# Mutating a minibinder against glycine cleavage system H protein

The starting design was a 67-residue helical minibinder that laid its first and third helices against the strands and a neighbouring helix of glycine cleavage system H protein. All structures and binding outcomes here are predictions, with no measured affinities behind them.

Target sequence: MDRKLKFNESHEWIKDNGNGTITIGISDHAQQLLGDVVFVDLPKVGRKVKIGEGFSLVESAKVVSNIYAPVNGEIVEVNKILERKPELINEEPFNGGWIVKIKLTDNCNLDHLMTAGVYQASIEN

Starting binder: PPITKKELVDRVYDLAEAPEGFDIEAARELARAAKAQGPEHVALLERMVRYYFKDEEAKEAFLRLIQ

This is the structural model for those sequences.
Amino acid sequence: MDRKLKFNESHEWIKDNGNGTITIGISDHAQQLLGDVVFVDLPKVGRKVKIGEGFSLVESAKVVSNIYAPVNGEIVEVNKILERKPELINEEPFNGGWIVKIKLTDNCNLDHLMTAGVYQASIEN
Amino acid sequence: PPITKKELVDRVYDLAEAPEGFDIEAARELARAAKAQGPEHVALLERMVRYYFKDEEAKEAFLRLIQ
């Protein structure tokens, strides 16, 4: 797990791309809880989202889970590969399994999100 | 054997991309197979039809079979 990643309470990871956009996926912990992913309901590019808004969902063999926006922004890219290879979420959650890229609005920052260390501690029992 | 969620997804994708057009008989068979599995499979089928089908007439026809 990249120590520069940020995390949402609902187990999304956030990578700051350094250009006013972020990349989002779900953590290795989240994909283990979900099991084999079979479908991802990808949002449309151009959709505006607010913090806490469910904008996509992931369906596994066992459960359905929403993906929540960790920032205010606009969807600028979606990982269309997941239409045919949703299992990338299980196989490469932090790499090929990325889901969307969001362009941040205004002065939105990532300070409200958990650091990797805080997140790791939160999932350990 | 009972249809899995993975098989449902693959078959919906194939139906949506069929070069010869929407095969309603194949869609009817798939809807029947999903119903035999239960509400989770039916809900997945509906979500996939709404996501994958761009042709509104085909989409509406398929959704009617799922009902």

From binder helix 3, Leu44, Met48, Tyr51 and Tyr52 gathered around the target's Phe39. On one flank, binder Lys5 and Arg47 formed salt bridges with target Glu59. On the other, binder Tyr13 and Glu17 met target Arg84. Each trial was built on, and compared with, the best design so far, called the template.

## Trial 1: Arg47Lys

Binder Arg47, which lay against target Leu57 and paired with Glu59, became lysine. The mutation was predicted to be harmful, and the binder could no longer be placed reliably. Since the charge was preserved, arginine's reach or broad guanidinium group probably mattered.

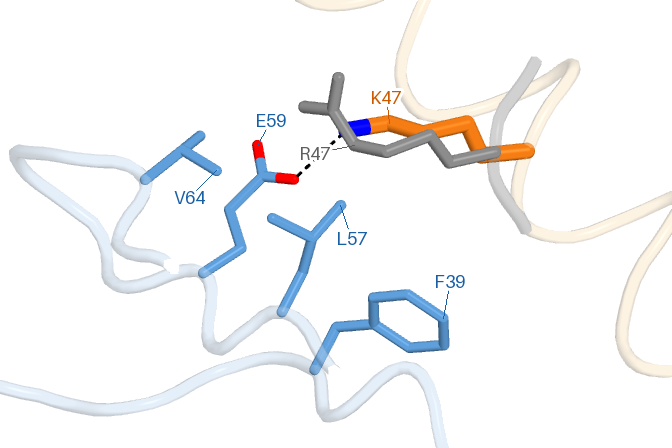
Arg47Lys near target Leu57 and Glu59, with the old side chain gray, the new one orange and target residues blue. These views use one predicted model apiece and draw its polar contacts as dashes; the text follows the consensus of the predictions, so the two can differ.

## Trial 2: Tyr51Gln

Glutamine replaced binder Tyr51, which touched target Phe39, Asp41 and Leu42 and hydrogen-bonded to Glu83. This was predicted to be harmless, but was not carried forward. Gln51 stayed against Phe39 and bonded to the backbone of target Val40 and Leu42, plausibly compensating for the missing ring.

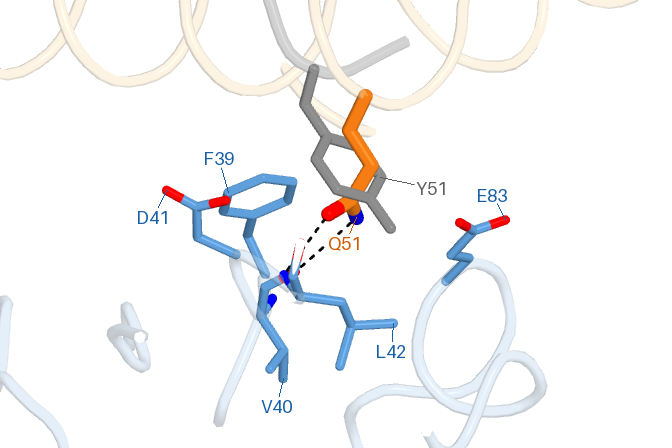
Tyr51Gln beside target Phe39, Val40, Leu42 and Glu83.

## Trial 3: Glu17Arg, Leu44Val and Tyr52Leu

Three binder residues changed together. Glu17 had paired with target Arg84, Leu44 had touched Phe39 and Glu59, and Tyr52 had contacted Phe39 and Glu83. The variant was expected to be a weaker binder, and its placement was uncertain. Charge repulsion or thinner packing could be responsible, but no mutation was isolated.

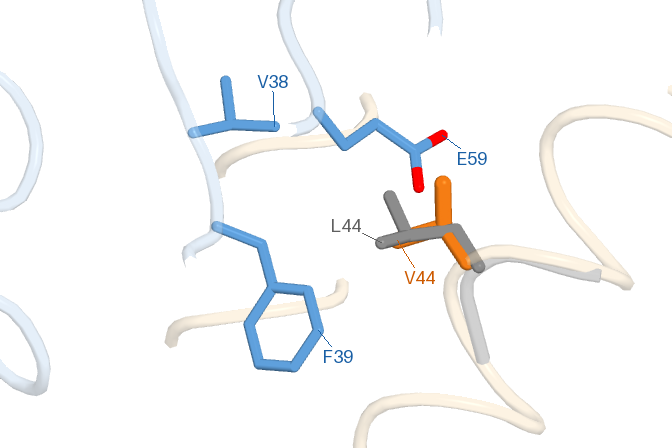
Leu44Val, overlaid on the template's pose, near target Val38, Phe39 and Glu59.

## Trial 4: Val9Ile

In binder helix 1, Val9 rested on target Val38. With isoleucine there, the design was predicted to bind more weakly, and no convincing complex emerged. The site may have lacked room for even one more carbon.

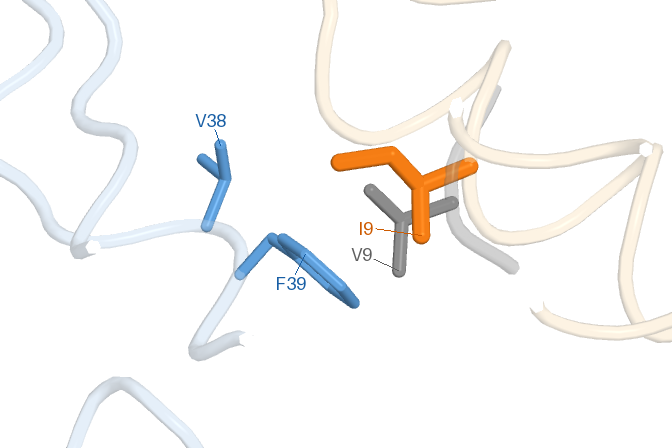
Val9Ile next to target Val38 and Phe39.

## Trial 5: Lys5Gln

Besides pairing with target Glu59, binder Lys5 bonded to the Ser60 backbone and touched Ala61. Changing it to glutamine was predicted to be harmful and left the binding mode unresolved. An amide can donate hydrogen bonds but cannot form a salt bridge, a likely reason for the loss.

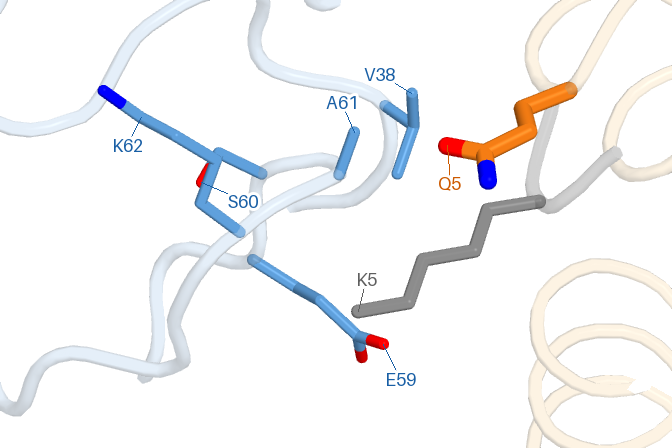
Lys5Gln with target Glu59, Ser60 and Ala61.

## Trial 6: Lys5Ser

The same lysine, reaching toward target Glu59 and Ser60, was shortened to serine. This variant was also expected to be a weaker binder, with no dependable placement. Both neutral replacements suggested that the site wanted a long, positively charged side chain.

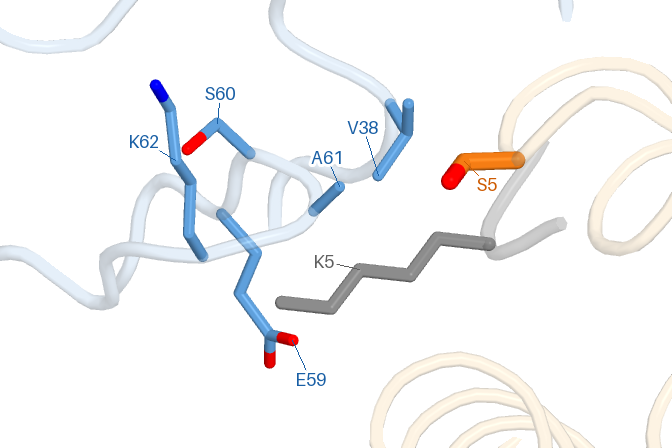
Lys5Ser with target Glu59, Ser60 and Ala61.

## Trial 7: Tyr51Met

Methionine took the place of binder Tyr51, between the target's Phe39 strand and Glu83. The design was predicted to bind more weakly, and its contacts could not be trusted. Unlike tyrosine and glutamine, methionine has no side-chain hydrogen-bond donor, which may explain the difference.

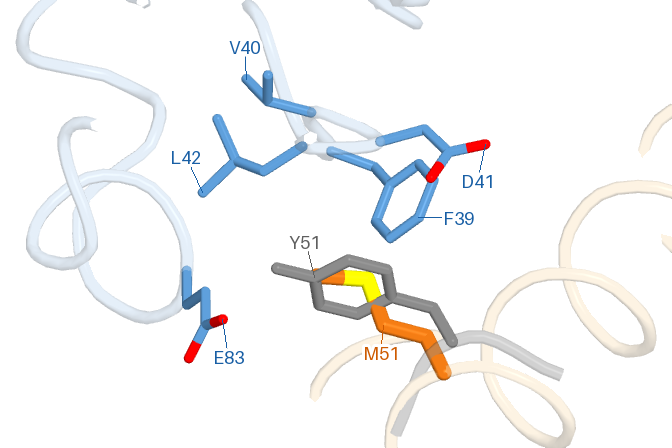
Tyr51Met among target Phe39, Asp41, Leu42 and Glu83.

## Trial 8: Glu17Tyr

Binder Glu17, the salt-bridge partner of target Arg84, became tyrosine. The mutation was predicted to be harmless, and the template kept glutamate. Tyr17 made no lasting contact with the target, so the original bridge probably contributed little, as is common for exposed ion pairs.

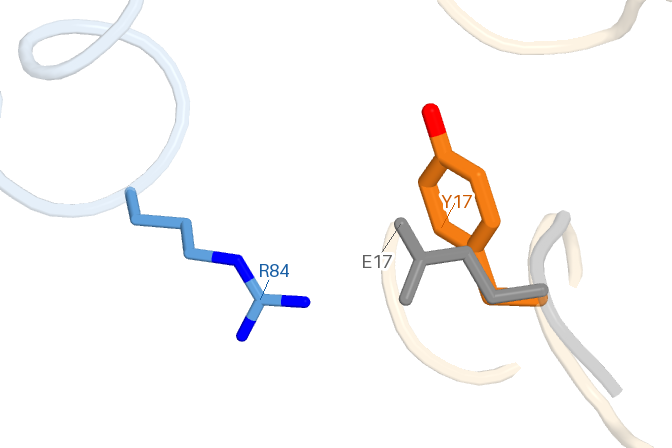
Glu17Tyr near target Arg84.

## Trial 9: Met48Tyr

Binder Met48, which leaned on target Phe39, was exchanged for tyrosine. This was predicted to be harmful, and the binder found no well-defined position. A rigid ring may not have fitted where a flexible chain had.

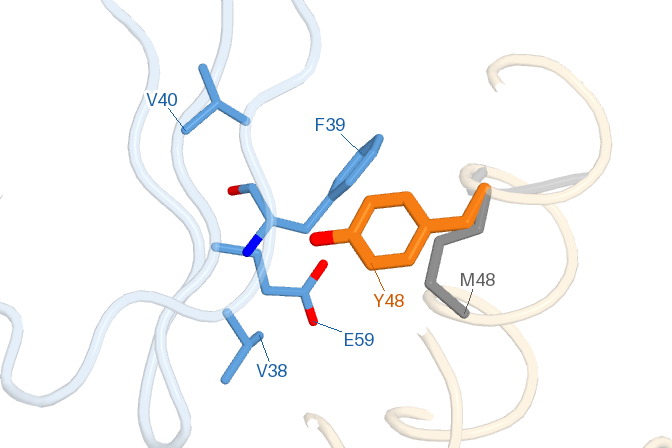
Met48Tyr, overlaid on the template's pose, near target Val38, Phe39 and Val40.

## Trial 10: Ala33Glu

Glutamate replaced Ala33 in binder helix 2, which had no regular contact with the target. Predicted binding was essentially unchanged, and the mutation was not kept. Glu33 also stayed clear of the interface, presumably why it mattered so little.

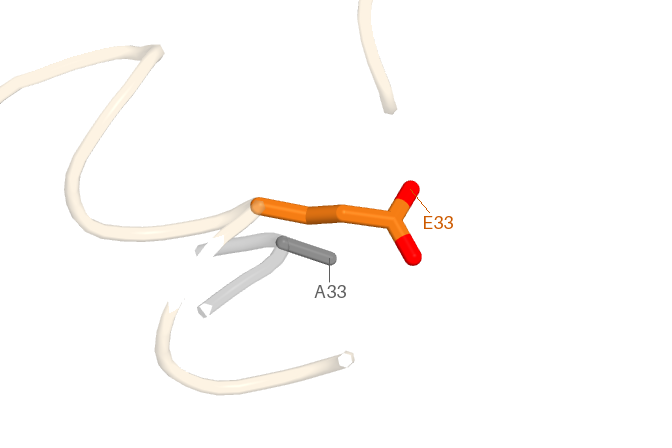
Ala33Glu, with no target residue close enough to draw.

## Trial 11: His41Phe

His41 in binder helix 3, which did not consistently touch the target, became phenylalanine. The mutation was predicted to be helpful and entered the template. Phe41 made no persistent contact either, while binder Glu40 now sat near the like-charged target Glu59. These contacts did not explain the gain.

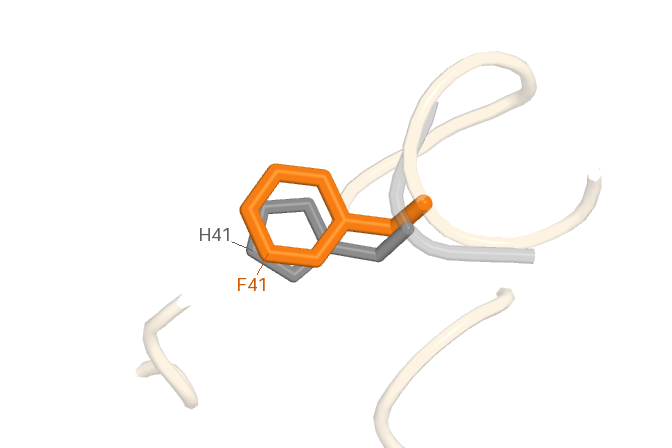
His41Phe, with no target residue within drawing range.

## Trial 12: Tyr51Gln

Glutamine was tried again on the Phe41 template, where binder Tyr51 still spanned target Phe39, Asp41, Leu42 and Glu83. This time the variant was expected to be a weaker binder. Gln51 again bonded to the Val40 and Leu42 backbone, and binder Arg47 gained contact with Phe39. Why the same exchange cost more here was unclear.

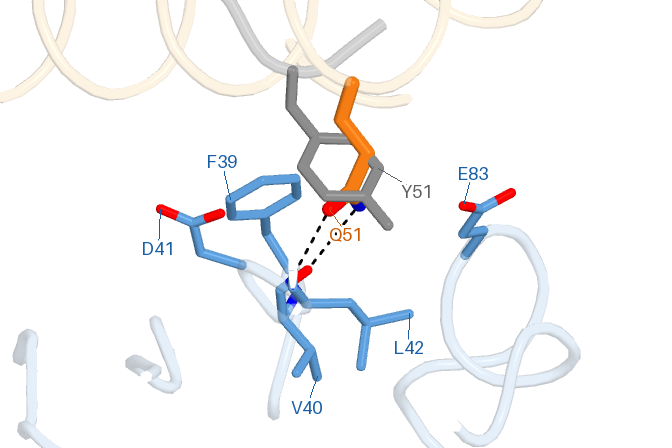
Tyr51Gln near target Phe39, Val40, Leu42 and Glu83.

## Trial 13: Glu40Ala, Met48Ala and Tyr51Gln

Alanines replaced binder Glu40, close to target Glu59, and binder Met48, against target Phe39, while Tyr51, between Phe39 and Glu83, became glutamine. The combination was predicted to bind more tightly and became the template.

Ala40 only grazed Glu59, Ala48 only brushed Phe39, and Gln51 made its backbone hydrogen bonds. Binder Val9 shifted from target Val38 to Phe39, which binder Arg47 also touched. Binder Glu17 lost its bridge to Arg84, and binder Tyr13 lost a hydrogen bond to the Glu83 backbone.

Since Tyr51Gln alone had hurt this template, one or both alanines apparently tipped the balance, perhaps by relieving repulsion or letting the helices settle differently around Phe39.

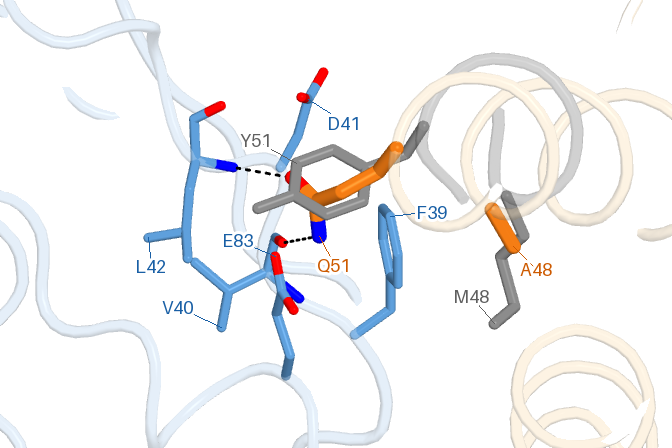
Tyr51Gln and Met48Ala with target Phe39, Val40, Leu42 and Glu83.

## Trial 14: Tyr52Phe

Binder Tyr52 lay against target Phe39 and Glu83 and hydrogen-bonded to the latter's backbone. Removing its hydroxyl was predicted to be helpful, so Phe52 joined the template. The ring kept both packing partners without the hydrogen bond, which may never have repaid the cost of stripping water from the hydroxyl.

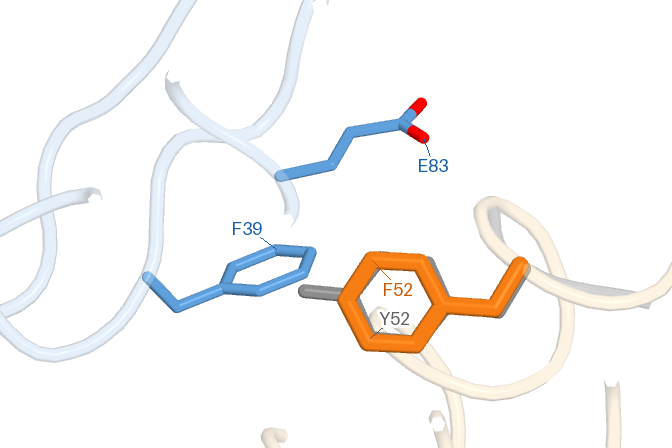
Tyr52Phe beside target Phe39 and Glu83.

## Trial 15: Tyr13Glu, Leu44Ala and Phe52Val

These mutations replaced binder Tyr13, which rested on target Arg84, along with Leu44 and Phe52, which both contacted target Phe39. The variant was predicted to bind far more weakly, and no credible arrangement remained. Losing so much nonpolar surface was the likely cause, although the individual effects could not be separated.

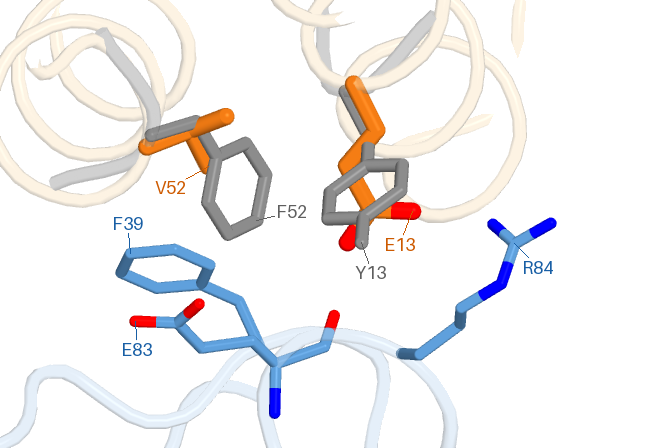
Tyr13Glu and Phe52Val, overlaid on the template's pose, with target Phe39, Glu83 and Arg84.

## Trial 16: Pro19Glu

Pro19, in a binder loop without stable target contacts, became glutamate. The change was predicted to be harmless but was not adopted. Glu19 likewise found no partner on the target, consistent with a position outside the interface.

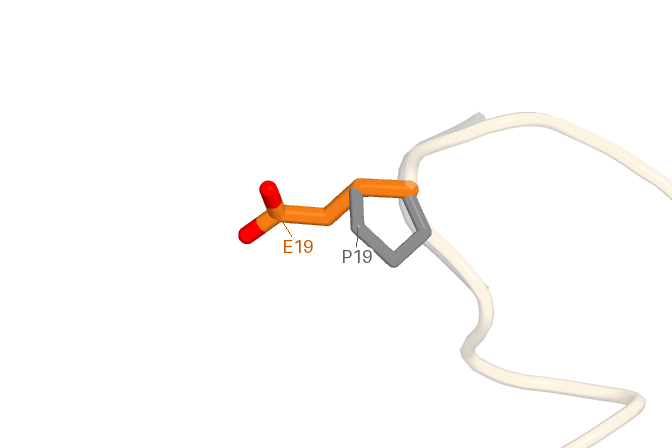
Pro19Glu, with no target residue near enough to show.

## Trial 17: Gln51Met

Methionine replaced binder Gln51, which touched target Phe39 and Glu83 and bonded to the Val40 and Leu42 backbone. The result was expected to be a weaker binder, so glutamine stayed. Met51 touched all those residues and Asp41 but formed no hydrogen bonds, suggesting that packing could not substitute for satisfying the backbone's polar groups.

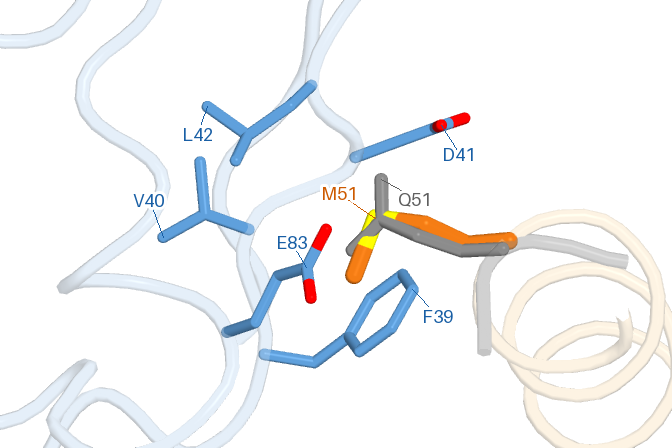
Gln51Met among target Phe39, Val40, Asp41, Leu42 and Glu83.

## The final design and what the target wants

The best design came from trial 14 and carried Glu40Ala, His41Phe, Met48Ala, Tyr51Gln and Tyr52Phe. It was predicted to bind far more tightly than the start. Its interface was modelled with confidence, although binder Lys54 sat near the like-charged target Lys80.

Final binder: PPITKKELVDRVYDLAEAPEGFDIEAARELARAAKAQGPAFVALLERAVRQFFKDEEAKEAFLRLIQ

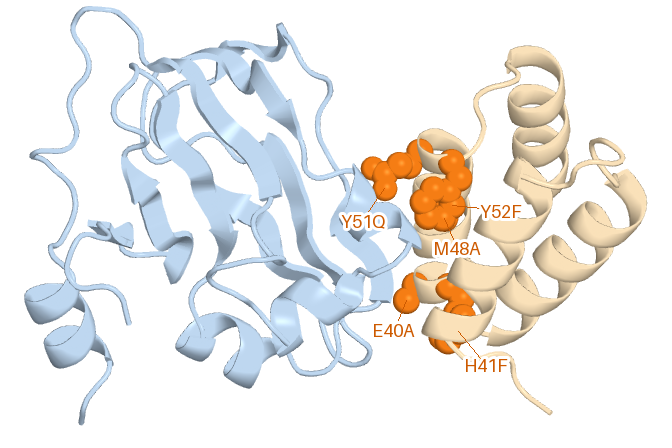
The final complex, with the target pale blue, the binder pale orange and side chains that differ from the start as orange spheres.

The predictions favored a snug nonpolar collar around target Phe39, built from binder Val9, Leu44 and Phe52, with Tyr13 resting on target Arg84. Extra bulk at binder position 9 or 48 was disfavored. So was trimming positions 44 and 52, though that was only tested alongside other mutations.

Around this core, they favored the long cations Lys5 and Arg47 facing target Glu59, where even conservative replacement of the arginine was best avoided. Binder position 51 needed a hydrogen-bonding side chain rather than methionine, with glutamine paying off only alongside the alanines at 40 and 48. Phenylalanine was preferred at 41 for reasons the contacts did not reveal, while the salt bridge to target Arg84 appeared dispensable.